Substitutions in an antibody Fv against a RelE/ParE family toxin

The starting design was an antibody Fv modelled against a bacterial type II toxin-antitoxin system RelE/ParE family toxin. It sat across a helix near the toxin's C terminus, with the heavy chain (HC) also reaching a neighbouring strand and the light chain (LC) reaching a loop near the N terminus. All structures and binding outcomes here were predicted by computer, and none was measured.

Target sequence: MEIRRYTTASGRCPVDEYLDRLQKEERAEVIAVLESLSREGLKTPLVSMRHIDGKLWELRISRTRIFYVVVFGNAMVLLHAYKKQGQKAPHGKIRTALQRMADALT

Starting design: VH: EVQLVQSGAEVKKPGSSVKVSCKASGYTSSSAADSWVRQAPGQGLEWMGEIIPNFDSTYYAQKFQGRVTITADESTSTAYMELSSLRSEDTAVYYCAREDFSAVSLTYWGQGTLVTVSS VL: NFMLTQPHSVSESPGKTVTISCTRSSGNIGDYSVQWYQQRPGSAPTTVIYRNKFRPSGVPDRFSGSIDSSSNSASLTISGLKTEDEADYYCQSDDDDSSYVVFGGGTKLTVL

Backbone model:
């Protein structure tokens, strides 16, 4: 499975920026799961996934949440990441993920 | 195509509340936001807040926090905005607008609802 | 939090070109989408530009949008100006970490 990351028009990669802010051990855990997804696909036992709405899905890795969409050709586009602090995603994270999904699908 | 039809104009006294409705018809996306935007006479557009109904997720502009409530009834395709503790400076045209996330814009707008607050 | 600053008014003659600016107070304007809305008197706004530069179906190609990272600004350009273009124009944007929509103050375009 190909793992892609959403980039802004200026070339920023928000998911990578989130990962860079994590503590070393926590970042290594998230990267290991993403590598397992790349090698083994969605069947890997290392990942928890949650359907959100339509084509939007969420990876759950420890306290990390990553919104994603699967596009044609069996590729996963990572859209937006946040650290879990409550029982539901913050409004702004949902809004941004939906906008990026629409952009990625065009 | 989506059409948004709002409830009629209202005249209110200071200290009261108003609830404006916005009914959607036509083809609609499951992933959309319903925003409320107001415009005082001769003034610019001012965003008040929004709801993303599929996530039961709301956000209110800080200026209106504590006075505004935005809700949606999916069974009737209707969104509502309620503004409490009305003052004369709340006199404005109130618009509902739907963000189609594919366009990343407030693509569909209601006709507007004039709310006049006077003693 | 950020603000979008527009000139209060601009004017130009029919057939000429006008540019309306929209300056972002914080954050890189190239990291976020900018939309432009036209509002004629007594009417709801309509989108003329979305995602910095794209036109919705039905909007004439004489409307164009651009961004300039060096001035941290967006521009709406209307060429071949017509009297029907006389309206108020608003820019709008948001950001990654905020839930809210920000409008510019609006620009009244007068076609003389």
């Amino acid at each position: 499975m190909e793992i892609r990351r959403y980039t802004t028009a200026s070339g920023r990669c928000p998911v990578d920026e989130y990962l860079d802010r994590l503590q070393k051990e926590e970042r290594a855990e998230v990267i290991a799961v993403l590598e397992s997804l790349s090698r083994e696909g969605l069947k890997t036992p290392l990942v928890s996934m949650r359907h959100i709405d339509g084509k939007l899905w969420e990876l759950r890795i420890s306290r990390t949440r990553i919104f994603y969409v699967v596009v044609f050709g069996n590729a996963m586009v990572l859209l937006h990441a946040y650290k879990k602090q409550g029982q539901k995603a913050p409004h702004g994270k949902i809004r941004t993920a939906l906008q990026r999904m629409a952009d990625a699908l065009t | 195509e989506v059409q948004l039809v709002q409830s009629g104009a209202e005249v209110k006294k200071p200290g009261s509340s108003v609830k404006v409705s916005c009914k959607a018809s036509g083809y609609t996306s499951s992933s959309a936001a319903d925003s409320w935007v107001r415009q005082a006479p001769g003034q610019g557009l001012e965003w008040m807040g929004e709801i993303i109904p599929n996530f039961d997720s709301t956000y209110y502009a800080q200026k209106f926090q504590g006075r505004v409530t935005i809700t949606a009834d999916e069974s009737t395709s209707t969104a509502y905005m309620e503004l409490s503790s009305l003052r004369s400076e709340d006199t404005a045209v109130y618009y509902c607008a739907r963000e189609d996330f594919s366009a990343v814009s407030l693509t569909y707008w209601g006709q507007g609802t004039l709310v006049t607050v006077s003693s | 939090n950020f603000m979008l600053t527009q000139p209060h008014s601009v004017s130009e003659s029919p057939g000429k070109t006008v540019t309306i600016s929209c300056t972002r107070s914080s954050g890189n304007i190239g990291d976020y989408s900018v939309q432009w809305y036209q509002q004629r008197p007594g009417s709801a706004p309509t989108t003329v530009i979305y995602r910095n530069k794209f036109r919705p179906s039905g909007v004439p190609d004489r409307f164009s949008g651009s961004i300039d990272s060096s001035s941290n600004s967006a521009s709406l350009t209307i060429s071949g100006l017509k009297t029907e273009d006389e309206a108020d124009y608003y820019c709008q944007s948001d950001d990654d970490d905020s839930s809210y929509v920000v409008f510019g103050g609006g620009t009244k375009l007068t076609v003389l």

Numbering is sequential along each chain and follows no antibody scheme. Binder residues carry HC or LC, and residues without a prefix belong to the target.

On the helix, HC E50, HC S57 and HC Y59 gathered around H91, while HC E50, HC E99 and LC D94 formed salt bridges with R95. HC I52, HC F55 and HC F101 supplied nonpolar packing nearby. To either side, HC S31 and HC N54 hydrogen-bonded to D53, and LC D31 paired with R12. Each trial was built on and compared with the best design so far, called the incumbent.

Trial 1 made HC F55I, replacing a CDR-H2 ring that lay against I52, D53, I94 and L98 of the target. Grafting it onto the starting design left the predicted grip about the same, and it was not kept. The isoleucine still reached D53 and I94 but not the other two, which suggested that the full reach of the ring was dispensable.

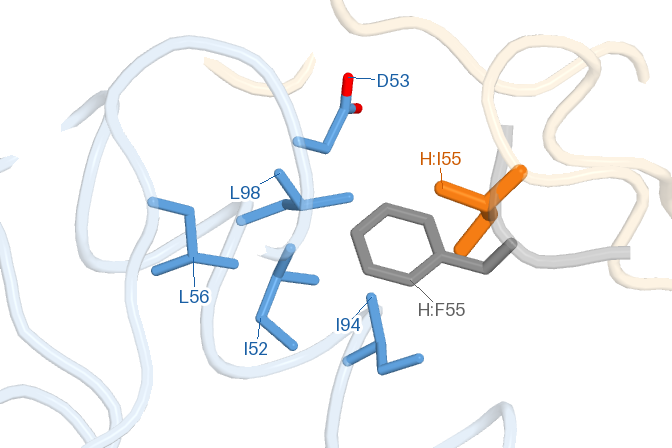
HC F55I near target I52, D53, I94 and L98, with the old side chain in gray, the new one in orange and target residues in blue. Each close-up shows one of several predicted models, with close polar atoms joined by dashes; the text counts only contacts that most of the models share.

Trial 2 made LC R51E/S99N. LC R51 had formed a salt bridge with D103, and LC S99 had rested on H91 and hydrogen-bonded to the G92 backbone. Our model suggested that the pair severely hindered recognition of the target, so the starting design stayed. The variant could not be placed reliably, leaving its contacts unknown. Repulsion between glutamate and D103 was one plausible cause and crowding near G92 another, but the trial did not separate them.

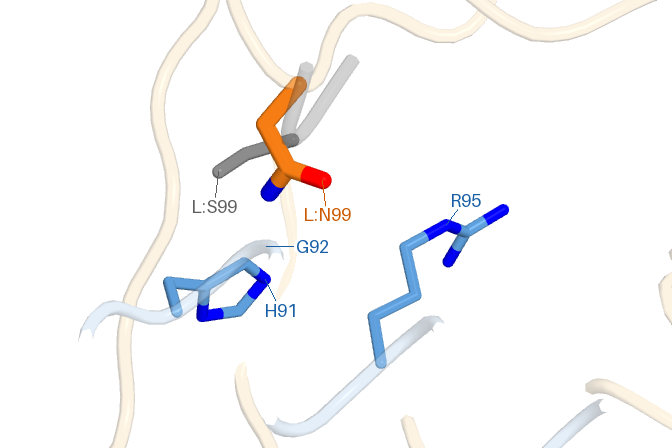
LC S99N near target H91, G92 and R95, with the variant laid onto the earlier design's pose.

Trial 3 made HC F55I/T58Q, changing the same ring between strand and helix along with a threonine that only grazed H91. The pair was a predicted gain for binding and became the incumbent. HC I55 packed against I94, HC Q58 remained marginal to H91, and HC E50 added packing on R95. Since HC F55I alone had been neutral, the glutamine or the combination seemed to matter here, although the contacts did not show how.

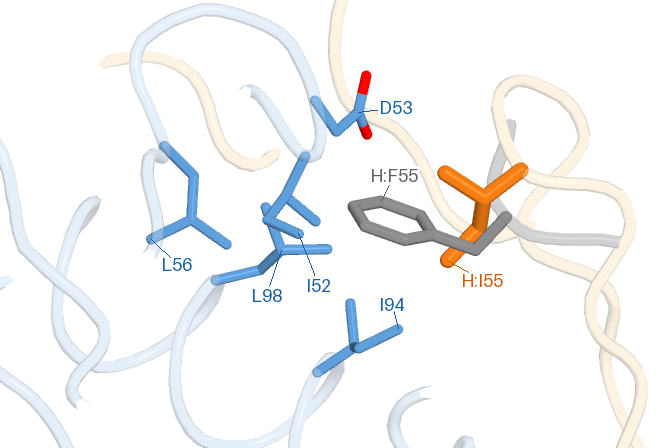
HC F55I with target I52, D53, L56, I94 and L98.

Trial 4 made HC I52S/I55M. HC I52 had packed against H91, R95 and L98, and HC I55 against I94. The substitutions were predicted to make the Fv bind worse and were dropped. The pose shifted, the serine held no stable contact, and the methionine made a backbone hydrogen bond to K88. HC E50 also lost its hydrogen bond to H91. Removing nonpolar support from the helix may have unseated CDR-H2, though neither substitution was tested alone.

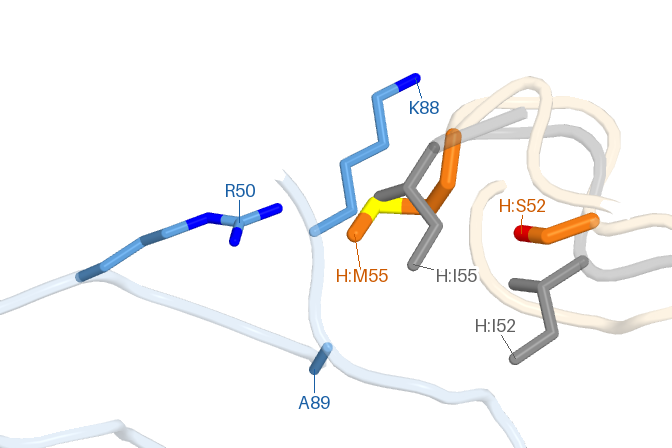
HC I52S/I55M near target R50, K88 and A89, with the old binder laid onto the new pose.

Trial 5 combined HC N54H with LC D31H. The asparagine had packed on and hydrogen-bonded to D53, while the aspartate had bonded to T8 and S10 and paired with R12. Adding both loosened the modelled grip, and the incumbent stood. In a shifted pose, HC H54 still bonded to D53, and LC H31 met R12 through packing and a backbone hydrogen bond, without the salt bridge. Extra bulk beside D53 or a poor fit of histidine at the loop could have been responsible.

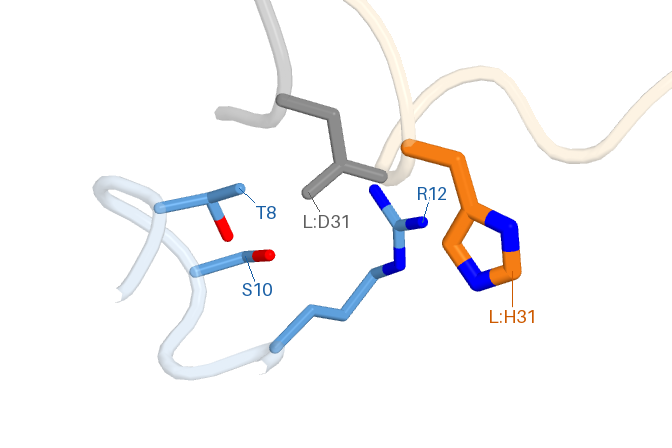
LC D31H beside target T8, S10 and R12.

Trial 6 made HC N54S, again replacing the asparagine that lay against D53. Our model suggested that this enhanced recognition, and it was carried forward. Serine kept the hydrogen bond and gave up the packing, with no other contact changing. A small hydroxyl side chain probably satisfied the carboxylate with less crowding.

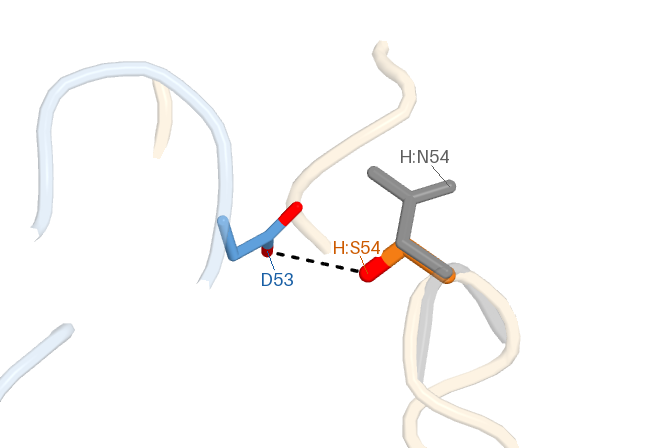
HC N54S beside target D53.

Trial 7 combined HC S57F with LC D94N. The serine had held H91 through backbone and side-chain hydrogen bonds, and the aspartate had paired with R95 and bonded to Q99. The combination was a large predicted loss for binding and was discarded. No dependable pose emerged. A bulky ring in place of the serine could have disrupted the fit around H91, but this trial alone could not apportion the loss.

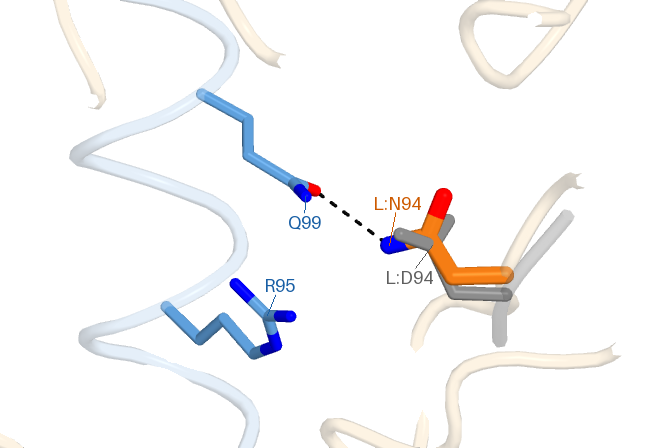
LC D94N with target R95 and Q99.

Trial 8 combined HC S35I with LC D94S. HC S35 had no lasting contact with the target, whereas LC D94 engaged R95 and Q99. Together they were predicted to make the Fv bind better, and both entered the incumbent. HC I35 only brushed R95, and LC S94 only brushed Q99. New packing appeared between HC I55 and target I52, HC V104 and T106, and LC Y100 and R95. With HC E50 and HC E99 already paired with R95, a further carboxylate may have been unnecessary and costly to bury.

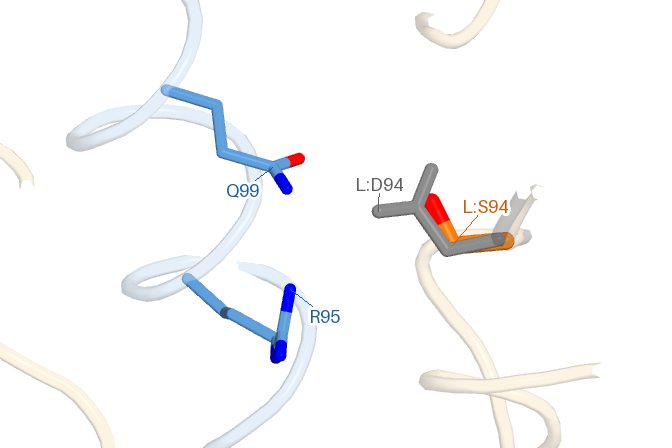
LC D94S with target R95 and Q99.

Trial 9 made LC Y100V in CDR-L3, where the tyrosine had covered H91, G92 and R95 and bonded to the G92 backbone. Grafting it onto the incumbent improved the predicted grip, and it was kept. Valine still packed on H91 and R95. HC S57 regained a backbone hydrogen bond to H91 that had lapsed in trial 8, and LC D96 gained a backbone-to-backbone bond with K93. The smaller side chain likely let the neighbouring loops settle against the helix.

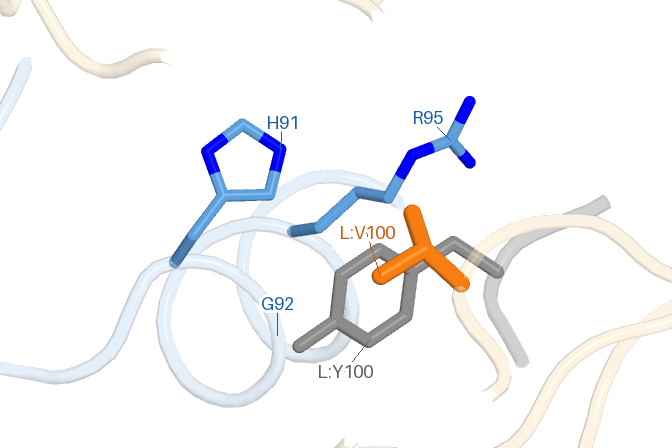
LC Y100V beside target H91, G92 and R95.

Trial 10 combined HC S102G with LC S98D. The first serine had skimmed A102, and the second had no consistent target contact. Our model suggested that the pair had little effect on recognition, so the incumbent stayed. Neither new residue engaged the target, and LC V100 lost its packing on R95. Both positions appeared too peripheral to contribute much.

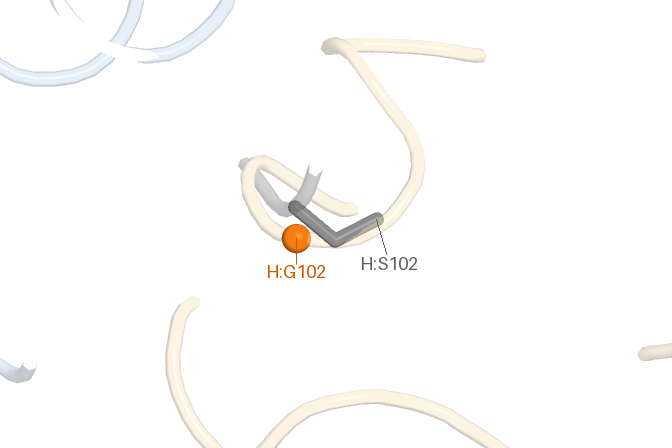
HC S102G, with no target residue close enough to be drawn.

Trial 11 made HC Q58T, restoring the starting residue where glutamine lightly touched H91. The substitution was predicted to be binding-neutral, and HC Q58 was retained. Threonine touched H91 just as lightly. The glutamine therefore seemed unnecessary in this background, and the gain in trial 3 remained unexplained.

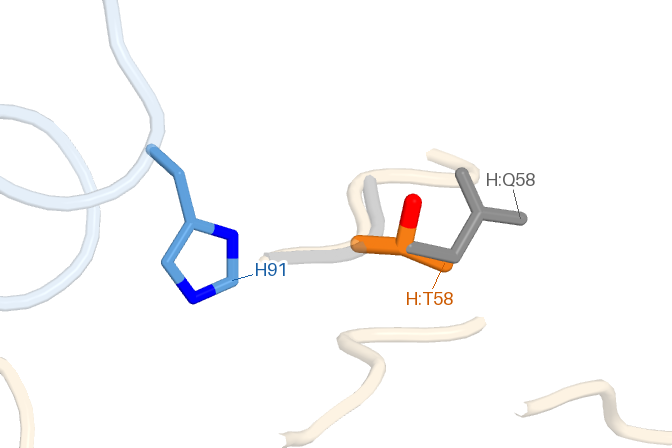
HC Q58T near target H91.

Trial 12 made HC S57Y, replacing the serine that hydrogen-bonded to H91. It was predicted to make the Fv bind far worse and was rejected. Tyrosine packed on K88, H91 and I94 and bonded to the A89 backbone, but the hydrogen bonds to H91 disappeared, as did the packing of LC V100 on that residue. The added surface apparently could not replace a close polar fit. This also made HC S57F the likelier cause of the loss in trial 7.

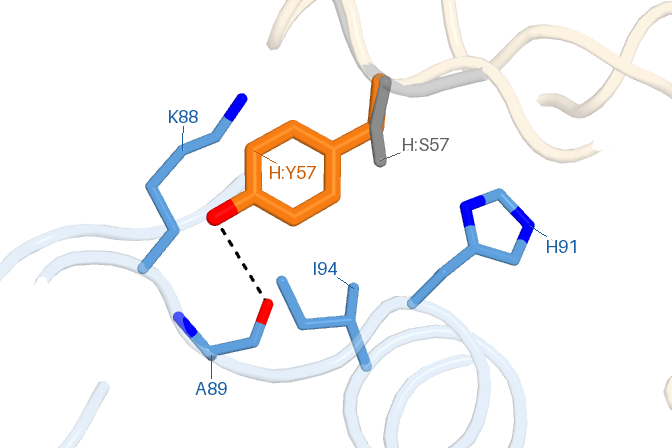
HC S57Y among target K88, A89, H91 and I94.

Trial 13 made LC N28T, at a CDR-L1 position on the fringe of S10 and R12. Placing it on the incumbent left the computed grip essentially unchanged, and it was not adopted. Threonine hydrogen-bonded to R12 and LC D31 gained packing on T8, while HC S57 lost its backbone bond to H91. These changes may have cancelled, or a bond at the exposed rim may have been worth little.

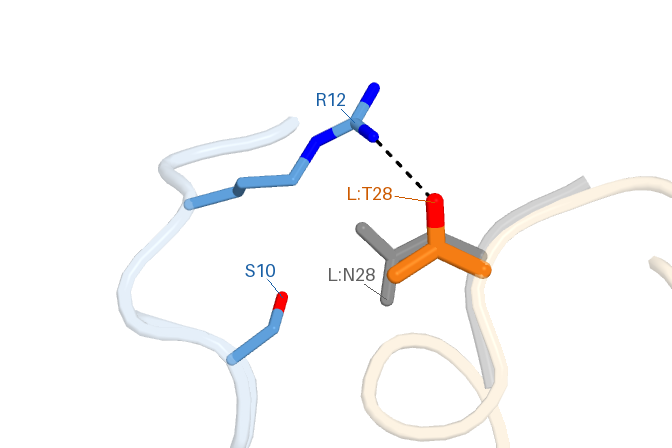
LC N28T near target S10 and R12.

Trial 14 made LC D31Y. In the incumbent, this aspartate formed a salt bridge with R12 and a backbone hydrogen bond to R100. Our model suggested no real effect on recognition, and the aspartate stayed. Tyrosine kept the backbone bond, spread over T8, R12, P14 and E17, and hydrogen-bonded to E17. The new contacts plausibly compensated for the salt bridge, so a negative charge did not seem essential here.

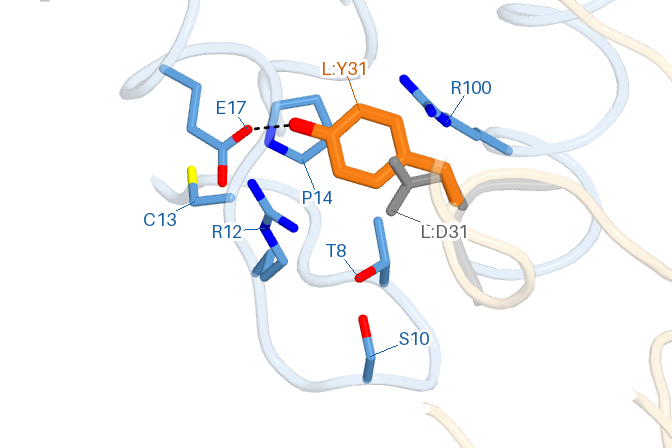
LC D31Y with target T8, R12, P14, E17 and R100.

Trial 15 made LC R51K in CDR-L2, where arginine packed and paired with D103 and bonded to T106. The exchange was computed to be binding-neutral and was not kept. Lysine made only glancing contact with those residues, while HC I52 gained packing on L98. The direct salt bridge thus appeared dispensable. A nearby positive charge might have been enough, which would also fit trial 2.

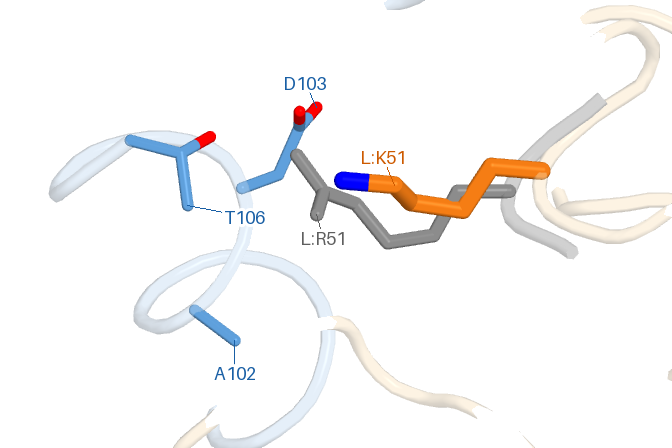
LC R51K near target A102, D103 and T106.

Trial 16 combined HC A103P with LC V100Y. The alanine had sat at the edge of A102 and T106, and the valine had packed on H91 and R95. The pair was expected to make the Fv bind worse, so the incumbent held. Proline remained marginal, tyrosine lay on H91 and G92, and LC D96 lost its backbone bond with K93 and its packing on H80 and T96. This roughly mirrored trial 9 and pointed to the tyrosine, although an effect of proline on CDR-H3 could not be excluded.

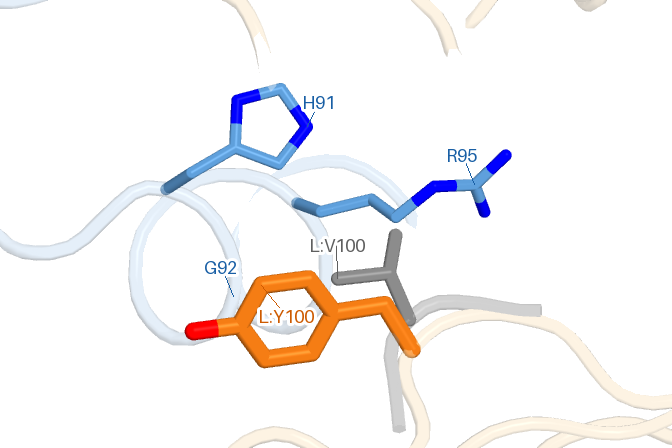
LC V100Y beside target H91, G92 and R95.

Trial 17 made HC I35S, restoring serine where isoleucine just reached R95. Grafting it onto the incumbent left the predicted grip about the same, and HC I35 was retained. Serine was equally marginal to R95. HC I55 gained packing on target I52, and HC S57 lost its backbone bond to H91. The result suggested that LC D94S had supplied most of the gain in trial 8.

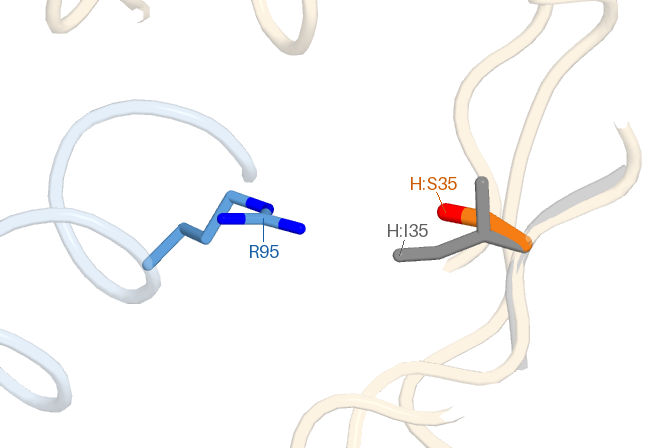
HC I35S near target R95.

The best design overall was the incumbent from trial 9, carrying HC S35I/N54S/F55I/T58Q and LC D94S/Y100V. It was predicted to bind far better than the starting design, and its interface was modelled with confidence.

Final design: VH: EVQLVQSGAEVKKPGSSVKVSCKASGYTSSSAADIWVRQAPGQGLEWMGEIIPSIDSQYYAQKFQGRVTITADESTSTAYMELSSLRSEDTAVYYCAREDFSAVSLTYWGQGTLVTVSS VL: NFMLTQPHSVSESPGKTVTISCTRSSGNIGDYSVQWYQQRPGSAPTTVIYRNKFRPSGVPDRFSGSIDSSSNSASLTISGLKTEDEADYYCQSSDDDSSVVVFGGGTKLTVL

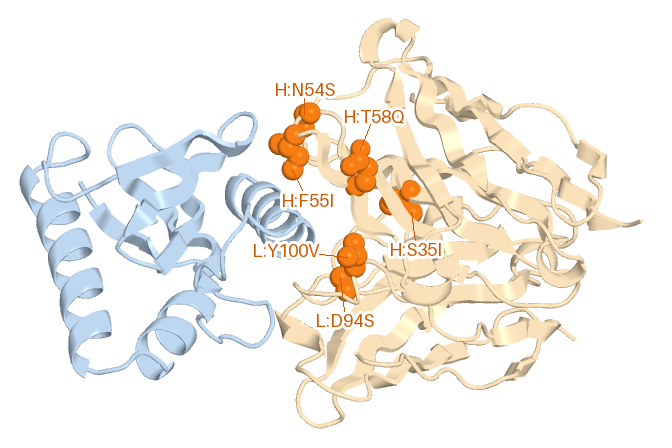
The whole final complex, with the target in pale blue, the binder in pale orange and side chains that differ from the start as orange spheres.

The predictions favored a binder that fitted closely around H91 and R95 on the target helix. At H91, that meant a small hydrogen-bonding residue at HC 57, supported by HC E50 and HC Y59. At R95, the best design used the carboxylates of HC E50 and HC E99, with packing from HC I52 and HC F101, while LC D96 held K93, T96 and H80 alongside. Most of these supporting residues were never varied, so their roles rested on modelled contacts alone.

Around that centre, the predictions preferred compact side chains: serine at HC 54 to bond with D53, valine over tyrosine at LC 100, and probably serine over aspartate at LC 94. Isoleucine was sufficient at HC 55 to cover I94. The rim was more permissive, accepting aspartate or tyrosine at LC 31 and either arginine or lysine at LC 51, and extra contacts there brought no predicted benefit. The clearest thing to avoid was an aromatic residue at HC 57. On the weaker evidence of paired substitutions, the predictions also argued against losing the nonpolar side chain at HC 52, placing histidine at HC 54, and setting an acidic LC 51 opposite D103.